User: The target is the ribonuclease VapC from Thermoprotei. Where does this 75-residue minibinder sit on it?

Target: MSPRRFIDSNVFVYVLSADPRFSPRALAILEDAENGSYEAYTSTLVVSQVLAHLERRRRRRALIAFLDYLEEAPIEVVETTIGDYLEARRLAEEASLELTGMWDDLVIAAQMKRLRIEEIYSNDRDFDKIPGIRRLF

Starting binder: MIKYKDMSPKEQKMIARWYVILLKYAEREIKAGSGKYALLKLAQTVIKMVYEEVFAGLTAEEVEELVEKAEKEAQ

This is the structural model for those sequences.
């Protein structure tokens, strides 16, 4: 059975950008999702992060291409719920983590736990601070 | 996107390698006719954006030369 893995925003951003350090690895991650090497998940929070990043940089063509890609890609985009935010607070308390500076990561961790997903593709080392999450990149 | 001419030599080498990776990926998927088009379409758009934005100001011959060099170095 294919492992279930969450995809963080920086993976999509790297593929859509000319960042020679990380874009090739990000492409391979998305190629593996398309080939079925793992079951790919992301969330509406991640989608919003990518859109905001591209909008801030005035990358309209990339923004549209990203949405077109998600419409057809074999990546399940899950909803973000108020319950995810409440669980993120509980996770921070349990792990003795500061909420400020980590809200998005903790919400993503809450989503992963709700979906029973333990692995995330991300270049954000803050995920290493969250118990039960294995970061791949 | 930062233009090629404004990049350091190290950055220039790396962006050329990235562009070659994109081209090879797209060529392979077109040949395969796999019907798994989402990432192929994204890759083709990124190829166009890099050509038009990063390689702005280069002639077609200059782009061919940097691609050829990057392909040889990757082998």
């Amino acid at each position: 059975m294919s492992p279930r893995r969450f995809i963080d925003s920086n993976v999509f951003v790297y593929v859509l950008s000319a960042d020679p350090r990380f874009s090739p690895r990000a492409l391979a991650i998305l190629e593996d999702a398309e080939n079925g090497s793992y079951e790919a998940y992301t969330s509406t929070l991640v989608v919003s992060q990518v859109l905001a990043h591209l909008e801030r940089r005035r990358r309209r063509r990339a923004l549209i291409a990203f949405l077109d890609y998600l419409e057809e890609a074999p990546i399940e985009v899950v909803e973000t719920t108020i319950g995810d935010y409440l669980e993120a607070r509980r996770l921070a308390e349990e792990a003795s983590l500061e909420l400020t500076g980590m809200w998005d990561d903790l919400v993503i961790a809450a989503q992963m736990k709700r979906l029973r997903i333990e692995e995330i593709y991300s270049n954000d080392r803050d995920f290493d601070k969250i118990p039960g999450i294995r970061r791949l990149f | 996107m930062i233009k090629y001419k404004d990049m350091s030599p190290k950055e220039q080498k790396m962006i050329a390698r990235w562009y070659v990776i994109l081209l090879k990926y797209a060529e392979r998927e077109i040949k395969a006719g796999s019907g798994k088009y989402a990432l192929l379409k994204l890759a083709q758009t990124v190829i166009k954006m890099v050509y038009e934005e990063v390689f702005a100001g280069l002639t077609a011959e200059e782009v061919e030369e940097l691609v050829e060099k990057a392909e040889k170095e990757a082998q």

Expert: It covers a mostly helical surface. Binder helix 1 runs along the target from A18 to E31, while helix 2 meets target L27, L30, E34 and the stretch from R61 to A73. Every structure and binding outcome here is computed, with nothing measured. Each design is compared with the reference, the best so far, which is initially the starting binder.

User: What do the binder mutations L39F and E52K do?

Expert: Together they are predicted to diminish binding greatly. Binder L39, in helix 2, nestles against target L27, L30, E31, E34 and Y69, with a backbone hydrogen bond to E34. Phenylalanine loses that bond and the Y69 contact. Meanwhile, E52K replaces a salt bridge to target R61 with two neighboring positive charges. Either mutation could be responsible, and neither is kept.

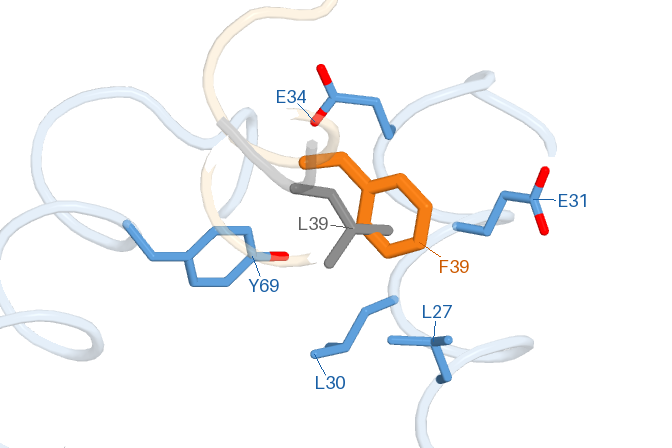
L39F beside target L27, L30, E31, E34 and Y69, with the old side chain gray, the new one orange and target residues blue. Only one of the repeated predictions is pictured each time, with dashes for its possible hydrogen bonds; some don't hold up in repeat predictions, and the text doesn't count them.

User: And L39Y alone?

Expert: It is expected to hurt badly. Tyrosine forms a hydrogen bond to the backbone of target L27, but also gives up Y69 and the bond to E34. A bulky ring probably fits here less well than leucine, which stays.

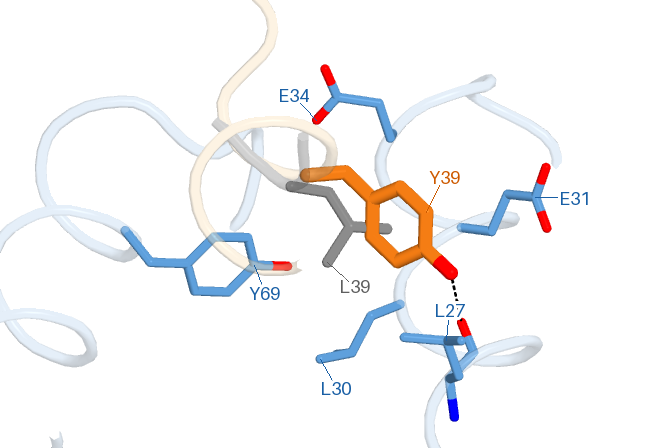
L39Y among target L27, L30, E31, E34 and Y69.

User: How does Y25R fare?

Expert: This mutation is predicted to diminish binding and is dropped. Binder Y25, in helix 1, lies against target L27 and E31. Arginine gains a salt bridge to E31 but loses L27, suggesting that charge pairing cannot replace the ring's packing.

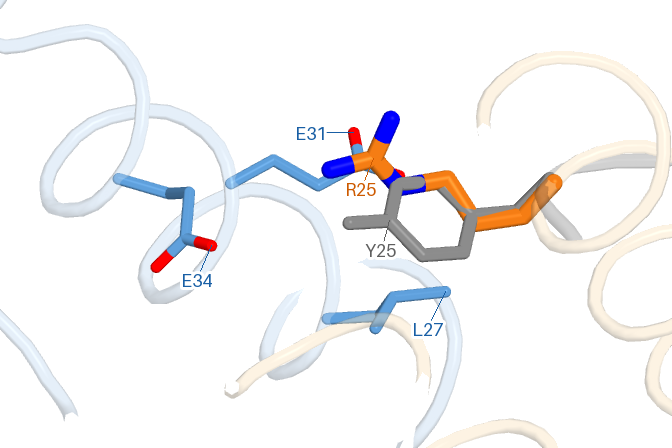
Y25R near target L27, E31 and E34.

User: What about M14R?

Expert: It is predicted to boost binding, and this design becomes the reference. Both side chains reach from helix 1 to target P20 and R21. Arginine also brings a like charge near R21, so the contacts do not explain the gain.

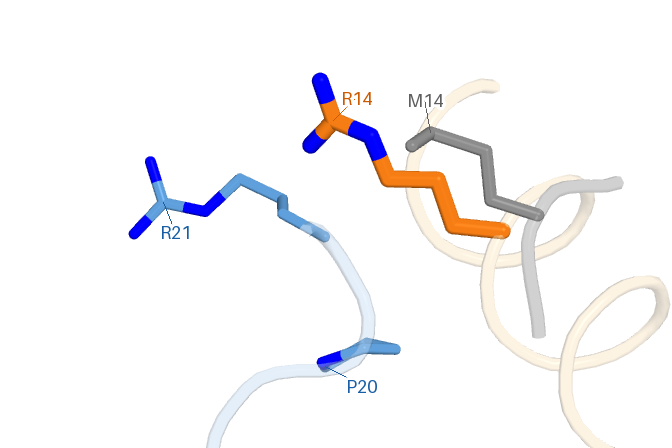
M14R beside target P20 and R21.

User: What happens with R14Q and K41R?

Expert: The pair is expected to hurt, so the reference stands. Glutamine keeps target P20 but loses R21, while binder position 41, in helix 2, retains its salt bridge to target E72. Binder L39 also loses its packing against target E34. Reduced packing may matter, but the two mutations' effects cannot be separated.

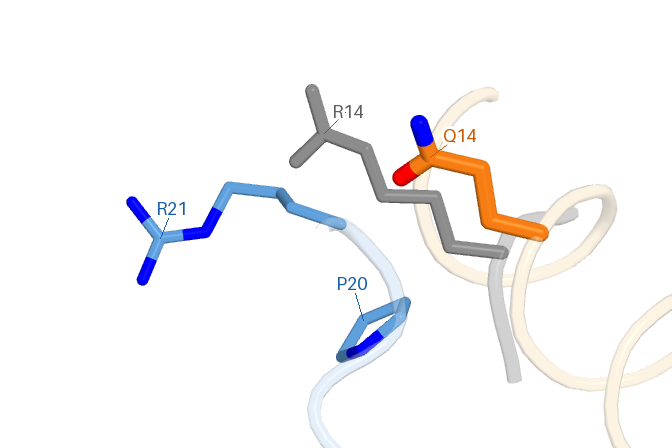
R14Q beside target P20 and R21.

User: And L39K?

Expert: It is predicted to diminish binding sharply and is discarded. The binder no longer has a reliable modelled position on the target. Putting a charge where leucine meets target L27, L30 and Y69 is probably costly, because charged groups prefer water to hydrophobic neighbors.

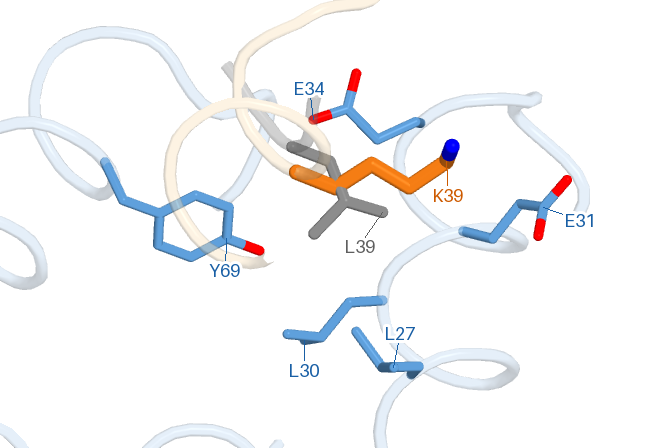
L39K with target L27, L30, E31, E34 and Y69.

User: What does K48E do?

Expert: Predicted binding is essentially unchanged, and lysine stays. In helix 2, glutamate turns a like-charge encounter with target R61 into a salt bridge, but binder E53 loses its own bridge to R61. The arginine may simply be trading partners.

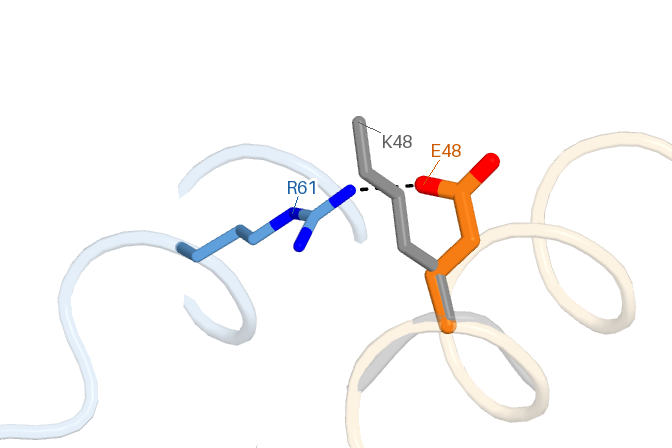
K48E next to target R61.

User: How about K5E with W18F?

Expert: This combination is expected to help, and both mutations enter the reference. Binder position 5, in a loop, makes no lasting target contact either way. In helix 1, phenylalanine keeps tryptophan's contacts with target S23, P24 and L27 and exchanges V15 for A18. Elsewhere, binder E11 reaches target P20 and binder A38 gains a backbone hydrogen bond to target E34, while binder Y25 leaves target L27. The smaller ring may seat the binder better, though neither mutation is tested alone.

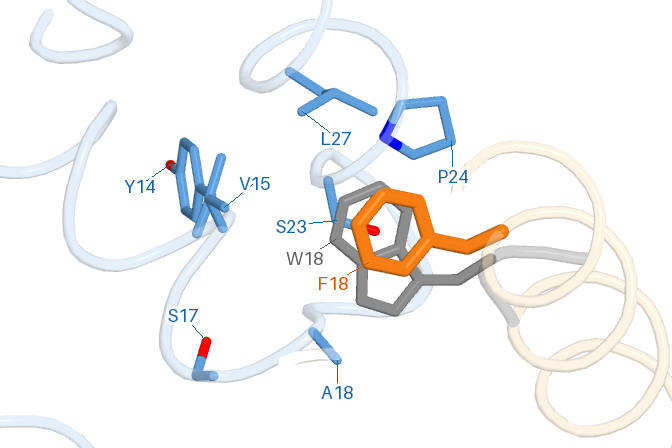
W18F among target V15, A18, S23, P24 and L27.

User: And R14Q with M49I?

Expert: They are expected to make little difference and are not adopted. Glutamine here preserves the contacts with target P20 and R21, and isoleucine, in helix 2, touches target R61 and A62 as methionine does. Both may be adequate substitutes, although opposing effects could cancel.

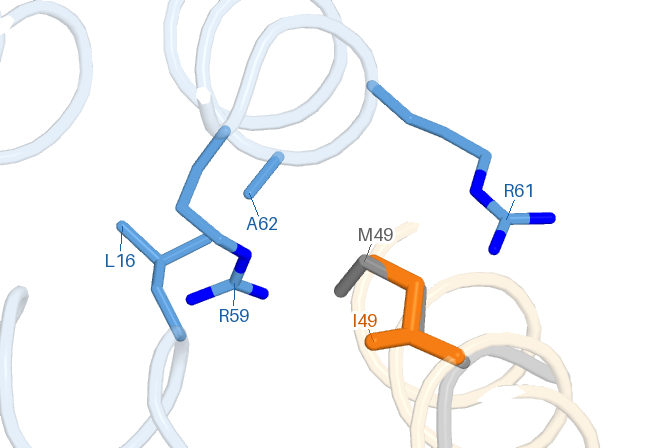
M49I near target L16, R59, R61 and A62.

User: What comes of E27D?

Expert: Predicted binding stays about level, so glutamate remains. Neither acid at this helix 1 position steadily touches the target. Binder A38 loses its hydrogen bond to target E34 at no evident cost.

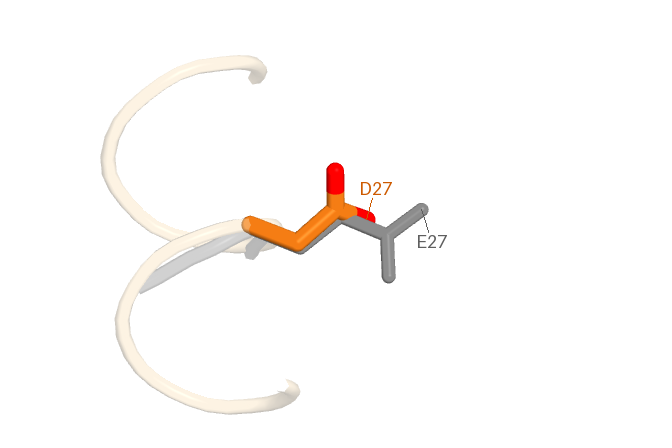
E27D on the binder, with no target residue close enough to draw.

User: What about A38L?

Expert: It is expected to hurt severely and is rejected. Binder A38, in helix 2, sits against target Y69, E72 and A73. Leucine loses A73 and the backbone bond to E34, and the salt bridge from binder K41 to target E72 disappears. The larger side chain plausibly wedges the surfaces apart.

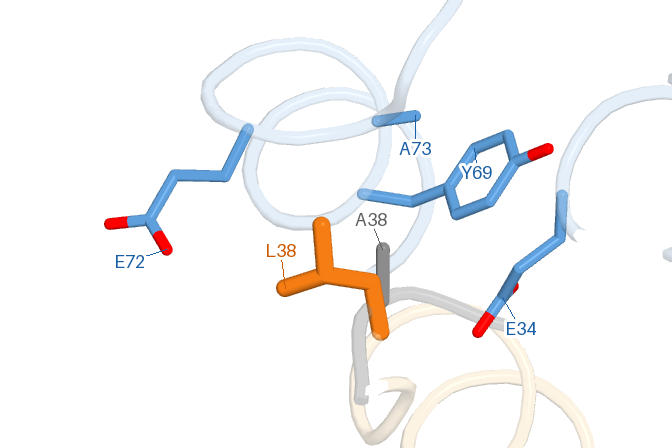
A38L beside target E34, Y69, E72 and A73.

User: And L42A?

Expert: This is predicted to diminish binding greatly, so leucine stays. Binder L42 extends from helix 2 onto target A65 and Y69, whereas with alanine the binder's placement becomes uncertain. Trimming the side chain probably removes a hydrophobic anchor.

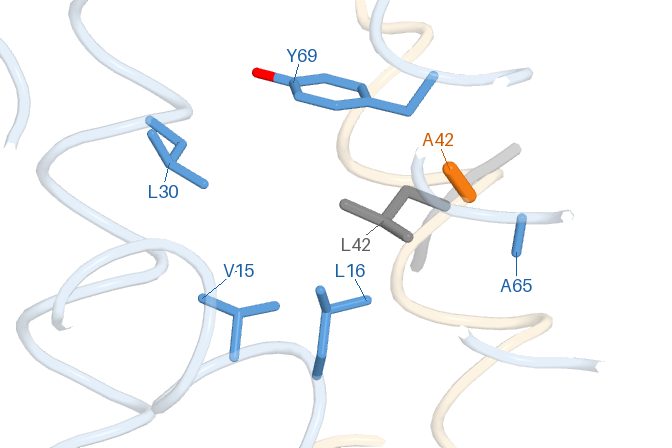
L42A with target V15, L16, L30, A65 and Y69.

User: How does F18I compare?

Expert: It is expected to hurt, and phenylalanine is retained. Isoleucine still touches target A18, S23 and P24 and adds P20, but loses L27. Binder E11 also loses target P20. A ring seems better able to span this patch, since both tryptophan and phenylalanine reach L27.

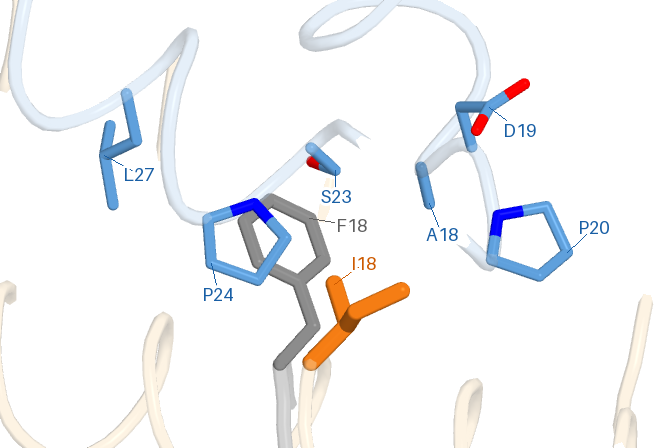
F18I among target A18, P20, S23, P24 and L27.

User: What does Y25N do?

Expert: It is predicted to diminish binding substantially and is set aside. Tyrosine rests on target E31, while the shorter asparagine only grazes L27 and E31. Binder R14 also loses target R21. Position 25 apparently needs more packing surface than a small amide offers.

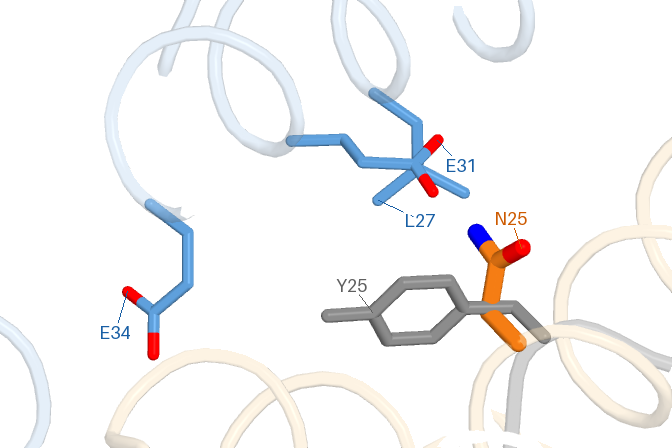
Y25N near target L27, E31 and E34.

User: And Y25R on the current reference?

Expert: Here it is expected to hurt badly, so tyrosine stays. Arginine keeps contact with target E31 and again adds a salt bridge, but binder I21 loses target P24. Tyrosine already lacks the target L27 contact in this reference, so that loss cannot explain both Y25R outcomes. The ring's shape may matter more.

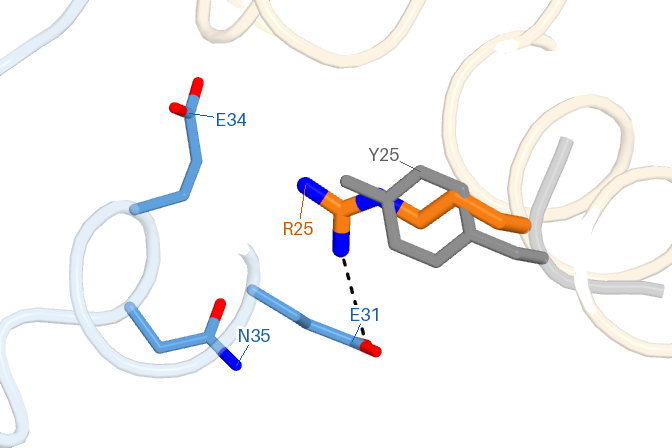
Y25R near target E31, E34 and N35.

User: What about L39D?

Expert: The mutation is predicted to diminish binding drastically and is not kept. No dependable arrangement of the complex emerges. Aspartate probably suits neither leucine's hydrophobic partners, target L27 and L30, nor the like charges of target E31 and E34.

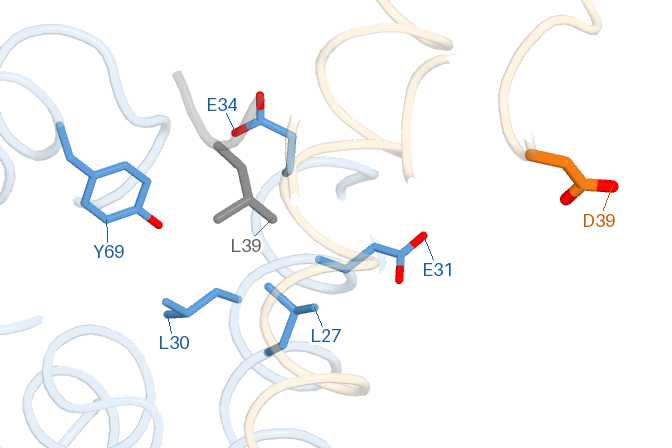
L39D laid onto the reference's pose, with target L27, L30, E31, E34 and Y69.

User: And M49A?

Expert: It is expected to hurt, leaving the reference in place. Methionine lies against target R61 and A62, whereas alanine merely brushes R59, and binder E53 loses its bridge to target R61. New contacts from binder L42 and V46 to target L16 and V15, respectively, apparently do not compensate.

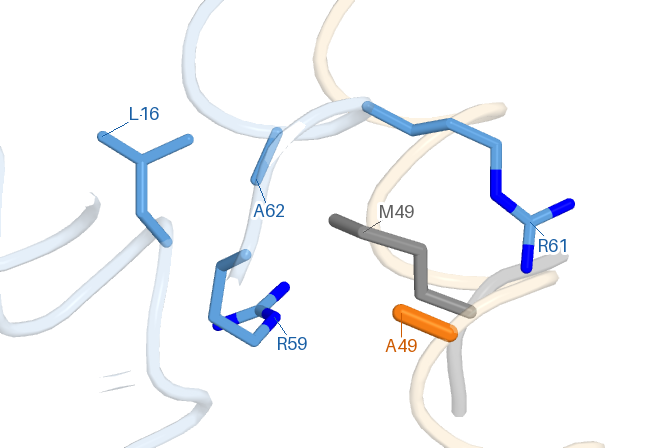
M49A near target L16, R59, R61 and A62.

User: Which design is best overall?

Expert: The one carrying K5E, M14R and W18F. Together these mutations are predicted to boost binding greatly over the start, and the interface is modelled with confidence.

Final binder: MIKYEDMSPKEQKRIARFYVILLKYAEREIKAGSGKYALLKLAQTVIKMVYEEVFAGLTAEEVEELVEKAEKEAQ

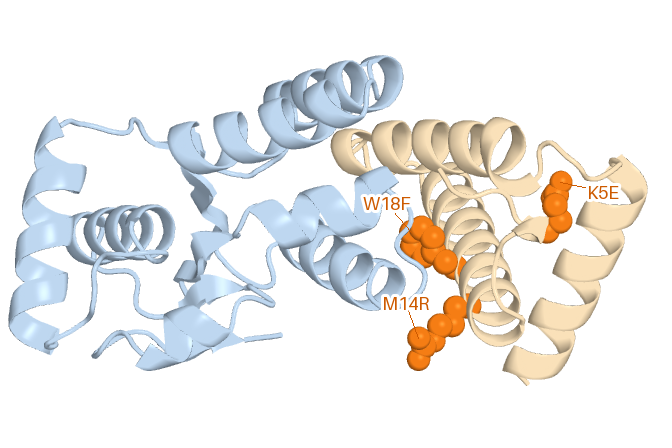
The whole final complex, with the target pale blue, the binder pale orange and the side chains changed by K5E, M14R and W18F as orange spheres.

User: What does this target want from a binder?

Expert: The predictions favor closely fitted hydrophobic side chains on binder helix 2: leucine at 39 against target L27, L30 and Y69, leucine at 42 against A65 and Y69, a small alanine at 38, and something larger than alanine at 49. On helix 1, they favor an aromatic ring at 18 spanning target P24 and L27, and tyrosine at 25 against target E31. Arginine is preferred to methionine at 14, for unclear reasons.

Salt bridges surround this packing, from binder R28 to target E31, K41 to E72, and E52 and E53 to R61, but new ones at binder 25 or 48 bring no predicted gain. The predictions argue against charges or aromatic rings at 39, extra bulk at 38, losing the ring at 18 or 25, and trimming 42 or 49 to alanine.